Q: How does a nanobody grip a mostly helical site where greasy aromatic rings lie among charged side chains? It has to cover the rings without leaving buried charges unpaired. The target is an orphan protein from Alteromonadales.

Target: MNIYKALVLILMLIPISSMGSEKQANTTDEQQDKYLEHRAAWEKMLKERYDKELKHKPPIPPWIKFPDYHPSEIFWRMGEGESYISDYVFTYFKYASKAEINAYKIKYPEPADWGGIYKRFEH

Starting nanobody: QVQLQESGGGLVQAGGSLRLSCTTSGFTFSSPFASWFRQAPGEEREFVGAIILSVGSTDYADSVKGRFTISRDNAKNTFYLQMNSLKTEDTAVYYCAKEILTVSTDPTTPDLYWGQGTQVTVSS

The two are predicted to dock like this:
Amino acid sequence: MNIYKALVLILMLIPISSMGSEKQANTTDEQQDKYLEHRAAWEKMLKERYDKELKHKPPIPPWIKFPDYHPSEIFWRMGEGESYISDYVFTYFKYASKAEINAYKIKYPEPADWGGIYKRFEH
Amino acid sequence: QVQLQESGGGLVQAGGSLRLSCTTSGFTFSSPFASWFRQAPGEEREFVGAIILSVGSTDYADSVKGRFTISRDNAKNTFYLQMNSLKTEDTAVYYCAKEILTVSTDPTTPDLYWGQGTQVTVSS
Repeated sequence: MNIYKALVLILMLIPISSMGSEKQANTTDEQQDKYLEHRAAWEKMLKERYDKELKHKPPIPPWIKFPDYHPSEIFWRMGEGESYISDYVFTYFKYASKAEINAYKIKYPEPADWGGIYKRFEH
Repeated sequence: QVQLQESGGGLVQAGGSLRLSCTTSGFTFSSPFASWFRQAPGEEREFVGAIILSVGSTDYADSVKGRFTISRDNAKNTFYLQMNSLKTEDTAVYYCAKEILTVSTDPTTPDLYWGQGTQVTVSS
């Protein structure tokens, strides 16, 4: 298996298989490179959001930003709520220092409905 | 847990069109990075296209670019694959996938949830 087919297999997580073969026509490897390139561009946008904004102004927690939505609601699975969790809150926890995260948790205690959320953010 | 369900597959003549839907449920914390893949019999699963649901940015495999379009309906928790100008080579099981927000941060191996797949068959 050439290296491009190994990248395809990595993106297909359910069949966790090892490697395969070669440069043929418009191969799956080229398509997987396009997927990873697009995803990497998105991650770069998140890092820039941290550097330019969140480092200096940590995000408002989800339960304050959107208080009308219980954490089990569809609002958080696609659309504005999902994007806020991913692009602001998780992004902050990904790049902020441990000291900053600890101060954040003291300033914004978990409400009961959101129990365990900070543990999920910090892995 | 995230549950993904594809629908809209079927039999269509070459040159025809079909729209697939992917509906998500159950999980409250996922990435806005959503994608479509396909797998023909005896072949590896291949990337078809992706959308960043938060900004609407899309990208596609070269083999489908200009024929396939990914779109979203955030109010219905659903994203779509519009397939136009279908060819017999597009025959495959189509899968949607979403990325879980997880503590694993390896950027080269994102954690994807997969649907069960929907069959698309394009006859000549």

A: The starting design covers target Y35, W42 and F90, and pairs its K98 and E99 with target E82 and R39. All structures and binding effects here are model predictions, so experiments might disagree. Each mutant is built on the best design so far, the template, and compared with it.

Q: What about F33->I + L53->S? In CDR1, F33 lies against target Y35, H38, R39 and W42, while L53 in CDR2 touches target M78.

A: The pair is computed to be favorable and becomes the template. The pose shifts, with I33 retaining target Y35, R39 and W42, and S53 just brushing target E82 and S83. Smaller side chains may let the nanobody settle better, though neither mutation can be credited alone.

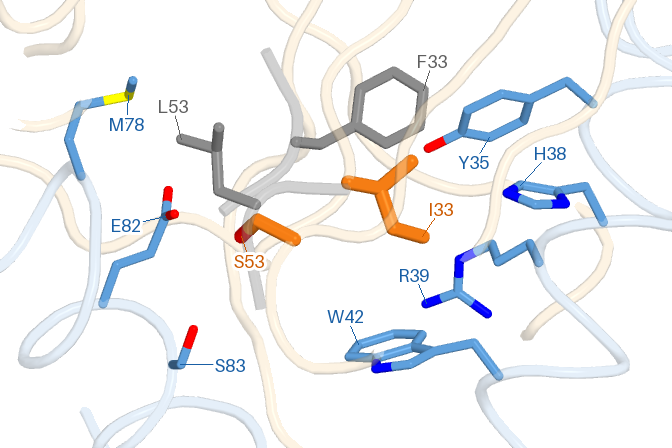
F33->I + L53->S near target Y35, W42, M78 and E82, with old side chains gray, new ones orange and target residues blue. In every panel, a dashed line is a polar contact in that particular model; only those that persist from model to model count as bonds in the text.

Q: In CDR1, S30 hydrogen-bonds to target E82. In CDR3, E99 bonds to target Y35 and forms a salt bridge with target R39. What does S30->D + E99->W do?

A: It is predicted to be strongly deleterious. No reliable pose emerges, so the explanation is inference: aspartate would put a negative charge beside target E82, and tryptophan cannot balance the charge of target R39.

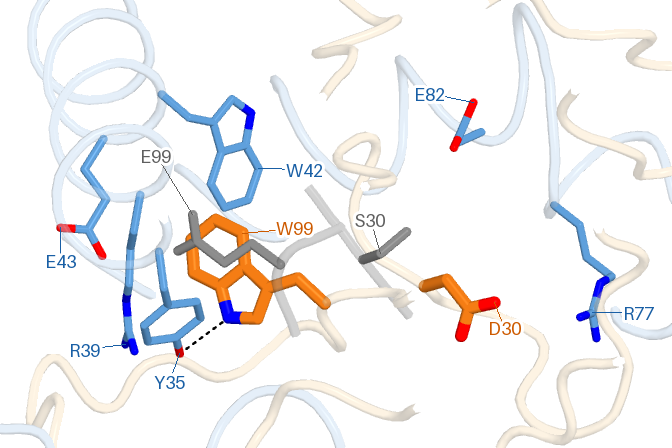
S30->D + E99->W with target Y35, R39 and E82.

Q: And I52->W + K98->Q? I52 in CDR2 rests on target H38 and W42, and K98 in CDR3 pairs with target E82.

A: This scores far below the template, and the nanobody cannot be placed with confidence. Tryptophan may be too bulky beside those rings, while glutamine gives up the salt bridge. Either could be responsible.

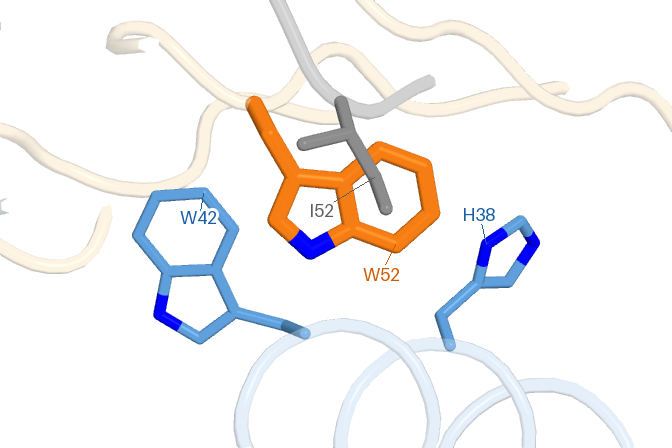
I52->W beside target H38 and W42.

Q: How does T28->F + I52->T fare? The nanobody's T28, in CDR1, only grazes target R77, and I52 sits against target H38 and W42.

A: The modelled interaction gets stronger, and both mutations are kept. In a shifted pose, F28 nestles against target W76, R77, I85 and W114. T52 hydrogen-bonds to target H38 while still touching target W42, and the nanobody's D59 bonds to the same histidine. Both the added nonpolar contact and the polar partners for histidine plausibly help.

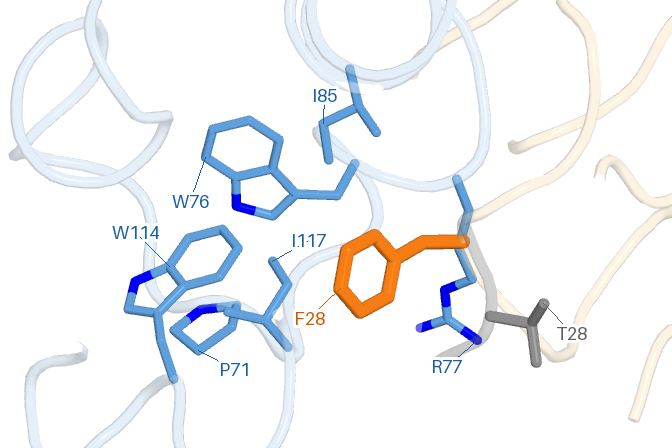
T28->F among target W76, R77, I85 and W114.

Q: P32 in CDR1 leans on target W42, and P107 in CDR3 skims target L36, R39 and E43. What happens with P32->Y + P107->F?

A: The mutant is computed to be highly unfavorable and yields no dependable pose. Proline restricts the backbone, so these replacements may alter loop shape, and tyrosine may also crowd target W42.

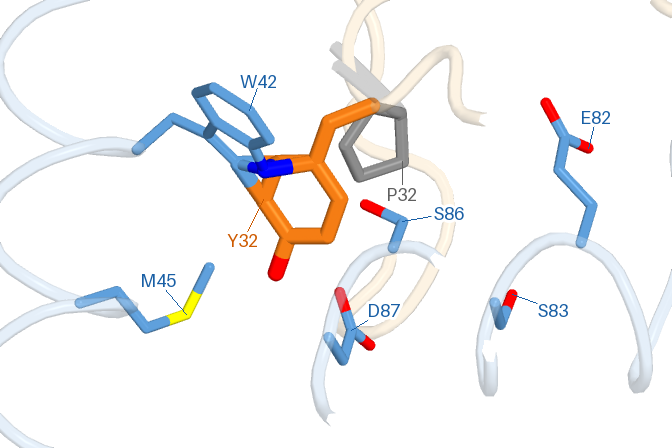
P32->Y near target W42, M45 and S86.

Q: What of V55->G + V103->T? V55 in CDR2 contacts target M45, and V103 in CDR3 contacts target F90 and E122.

A: The modelled interaction gets much weaker. G55 has no lasting contact, and T103 meets target F90 and K94. As the pose shifts, the nanobody's T52 leaves target W42 and its E46 leaves target Q31. Losing the valine against methionine may unsettle CDR2, but that effect is not isolated.

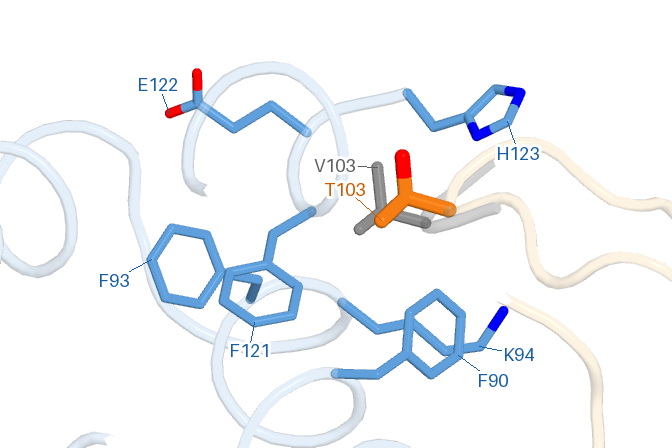
V103->T near target F90, K94 and E122.

Q: Suppose the mutant is P32->Y + I100->W, where P32 touches target W42 and I100, in CDR3, hardly reaches target R120?

A: It scores far below the template, with no trustworthy pose. Both mutants containing Y32 behave this way, which casts suspicion on the tyrosine, although each also adds another large ring.

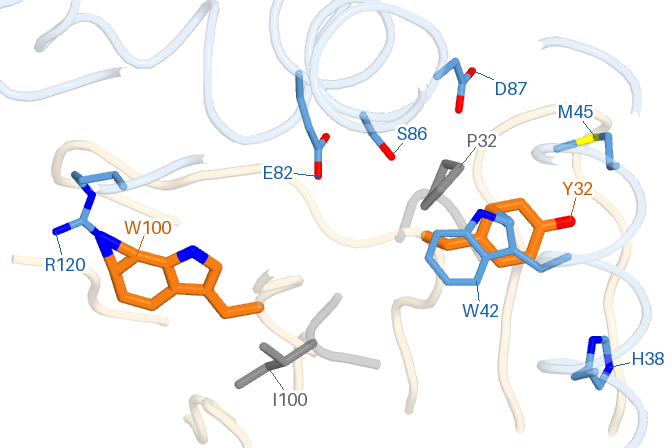
P32->Y + I100->W with target W42, S86 and R120.

Q: And V103->A + P107->Y? V103 lies on target F90 and E122, while P107 is at the fringe of target L36, R39 and E43.

A: This is predicted to be beneficial and becomes the template. A103 rests on target F121, while Y107 only brushes the proline's neighbors and target K94. In CDR1, F27 gains target S72, F29 gains target W114, and the F28 backbone hydrogen-bonds to target R77, although framework contacts with target M78 disappear. The benefit may come indirectly, through better seating of CDR1.

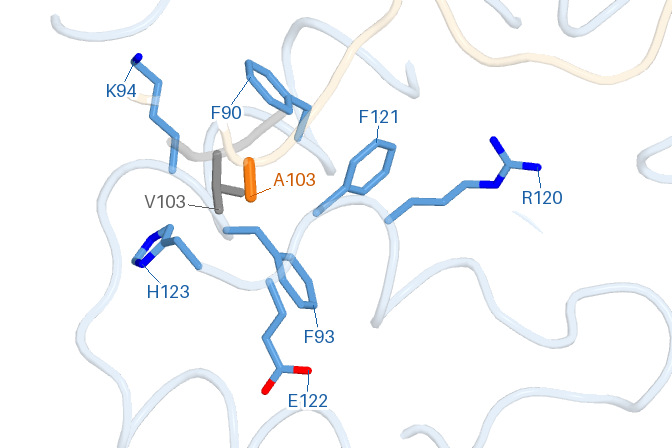
V103->A near target F90, F121 and E122.

Q: S57 in CDR2 lightly touches target H38, as D111 in CDR3 does target K23. What comes of S57->R + D111->N?

A: It is predicted to be neutral, so the template stays. R57 lies along target H38 and A41, and N111 grazes target Q24. The nanobody's Y107 gains packing against target K94, but its L101 loses target W42, so gains and losses may cancel.

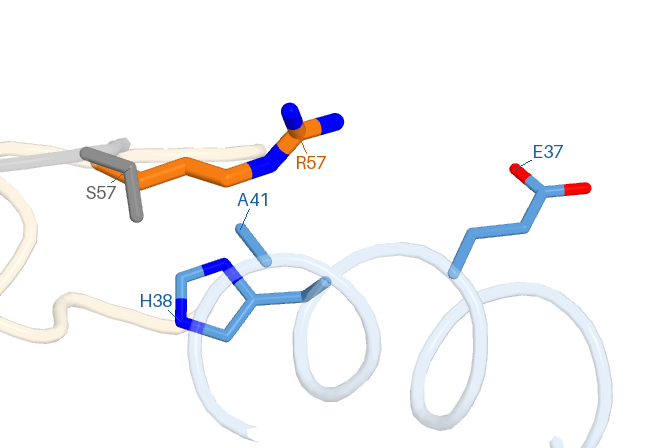
S57->R beside target E37, H38 and A41.

Q: What about S30->K + S54->I? S30 hydrogen-bonds to target E82, and S54, in CDR2, to target D87.

A: The pair is computed to be very unfavorable, leaving the pose uncertain. Lysine might seem a natural partner for glutamate, but it is far longer than serine, and isoleucine has no hydroxyl to offer aspartate. These acids probably suit short hydrogen-bond donors at these positions.

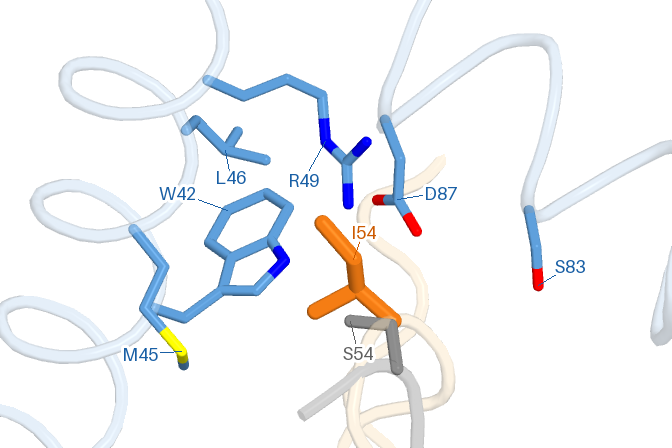
S54->I near target W42, S83 and D87.

Q: I33 now contacts target Y35 and R39, and Y107 skirts target L36, R39, E43 and K94. What does restoring the starting residues with I33->F + Y107->P do?

A: The modelled interaction gets much weaker. F33 touches target H38 and R39 but not Y35, and P107 stays marginal. The nanobody's S53 gains a bond to target S83, but its A50 and T52 lose their hold on target H38. The larger ring may disturb the arrangement around that histidine, though the proline could contribute too.

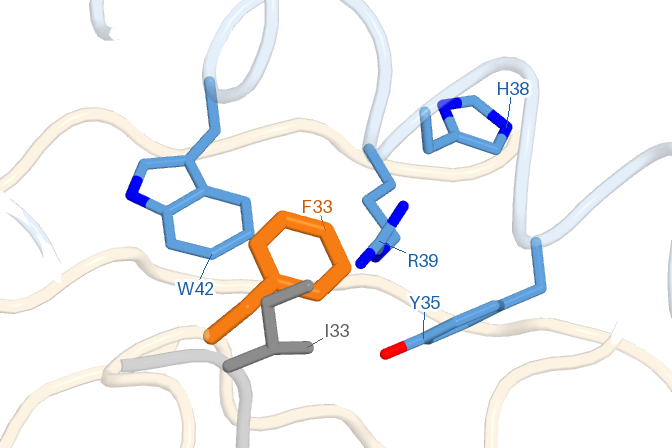
I33->F among target Y35, H38, R39 and W42.

Q: How about A103->H + D111->W, with A103 sitting on target F121 and D111 just reaching target K23?

A: That scores below the template. H103 contacts target R120 instead, and W111 finds no consistent partner. Histidine may fit poorly where alanine sits, and the tryptophan seems to offer nothing in return.

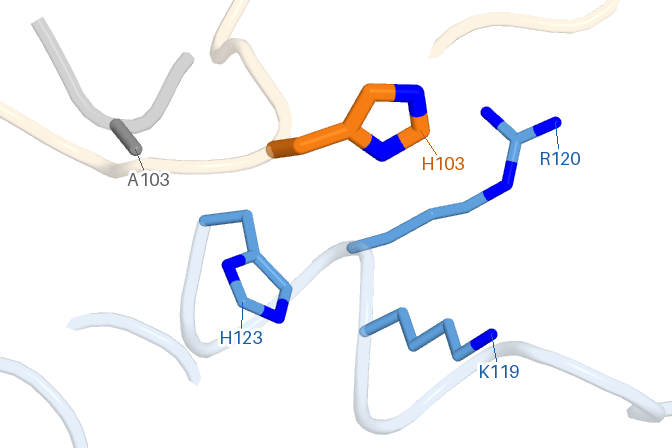
A103->H near target K119, R120 and H123, with the old binder laid onto the new pose.

Q: S30 bonds to target E82, and L101 in CDR3 spans target W42, S86 and F90. What is predicted for S30->F + L101->M?

A: It is predicted to be strongly deleterious. F30 meets target I85, F90 and F121, while M101 touches target R39 and W42. The bond to target E82 is gone, and the nanobody's F28 loses its backbone bond to target R77, though its G26 gains one. The new greasy contacts apparently cannot make up for the rearrangement.

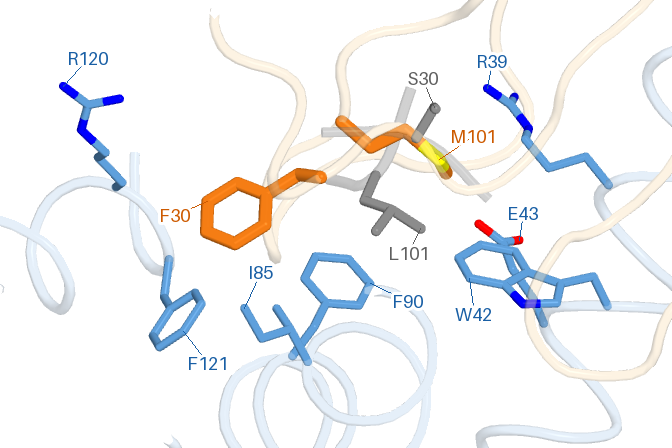
S30->F + L101->M with target R39, W42, I85, F90 and F121.

Q: And F27->M + Y113->R? F27 in CDR1 covers target P71, S72 and R77, and Y113 in CDR3 lies against target S21 and E22.

A: The mutant scores about level with the template and is not carried forward. M27 keeps only target S72, and R113 has no stable contact. This suggests that neither original ring is essential.

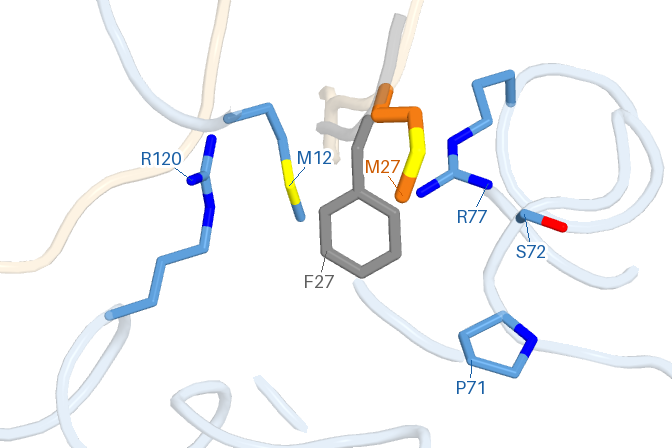
F27->M near target P71, S72 and R77.

Q: V55 touches target M45, and L101 touches target W42, S86 and F90. How does V55->W + L101->V compare?

A: It is computed to be highly unfavorable. W55 still meets target M45, but V101 retains only target F90. Other contacts reshuffle, with the nanobody's F29 losing target W114 and its A103 losing target F121. Valine is probably too short to bridge target W42 and F90, and the bulk of W55 may also matter.

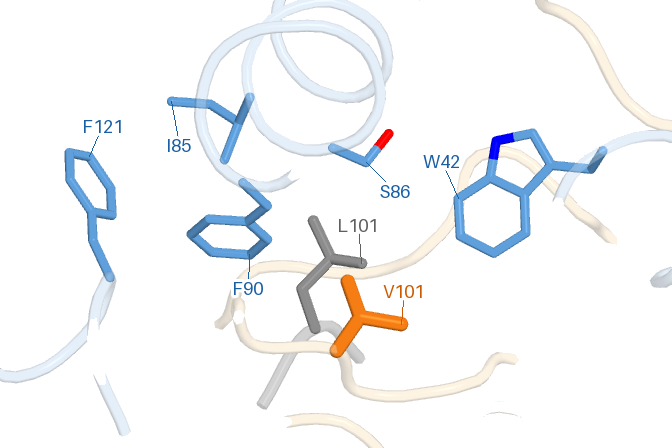
L101->V near target W42, S86 and F90.

Q: What about S54->F + L101->D, given that S54 bonds to target D87 and L101 rests on target W42, S86 and F90?

A: It scores far below the template, and no convincing pose is found. Phenylalanine removes a hydrogen-bond donor, while aspartate would put a charge between aromatic rings, where shedding water is likely to be costly.

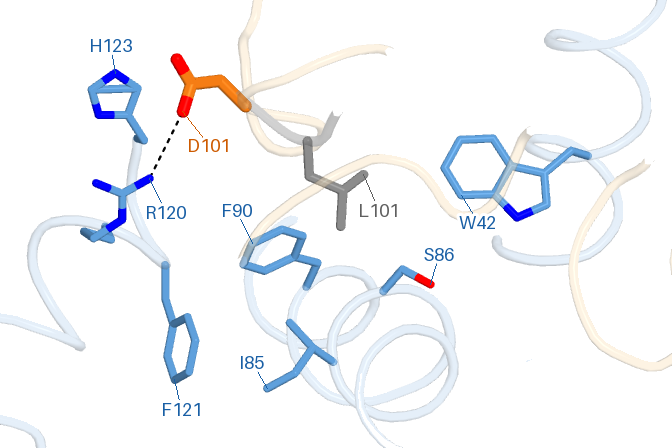
L101->D among target W42, I85, S86 and F90.

Q: Which design comes out best overall?

A: The template carrying T28->F + F33->I + I52->T + L53->S + V103->A + P107->Y. It scores far above the start, and its interface is predicted with confidence.

Its sequence: QVQLQESGGGLVQAGGSLRLSCTTSGFFFSSPIASWFRQAPGEEREFVGAITSSVGSTDYADSVKGRFTISRDNAKNTFYLQMNSLKTEDTAVYYCAKEILTASTDYTTPDLYWGQGTQVTVSS

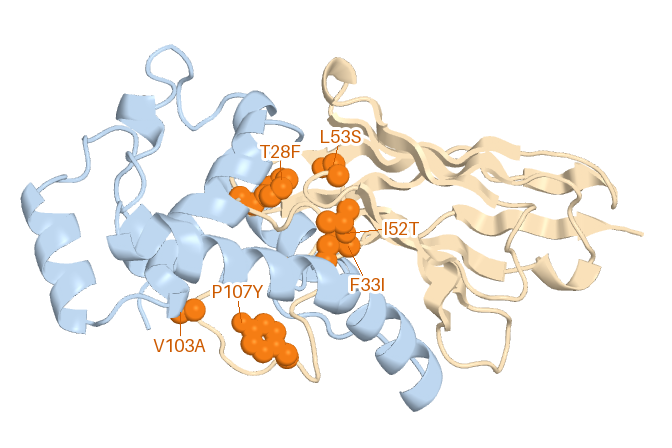
The whole final complex, with the target pale blue, the binder pale orange and side chains that differ from the start as orange spheres.

Q: So what does this target want from a binder?

A: The predictions favor compact side chains against the helical face bearing target Y35, H38, R39 and W42: proline at nanobody position 32, isoleucine at 33, and threonine at 52, whose hydroxyl can pair with the histidine. They favor leucine at 101 to bridge target W42 and F90, and a small alanine at 103 beside target F121. Aromatic rings suit positions 28 and 29, near target R77, I85 and W114.

The favored designs also keep partners for the target's charges: nanobody S30 and K98 for target E82, S54 for target D87, and E99 for target R39. Nanobody positions 27, 57 and 113 appear more tolerant.

The predictions argue against large rings at nanobody positions 32, 33 and 52, replacing the serines at 30 and 54, breaking the salt bridges, or exchanging V55 or L101. Since the mutations all come in pairs, each single-position preference remains an inference.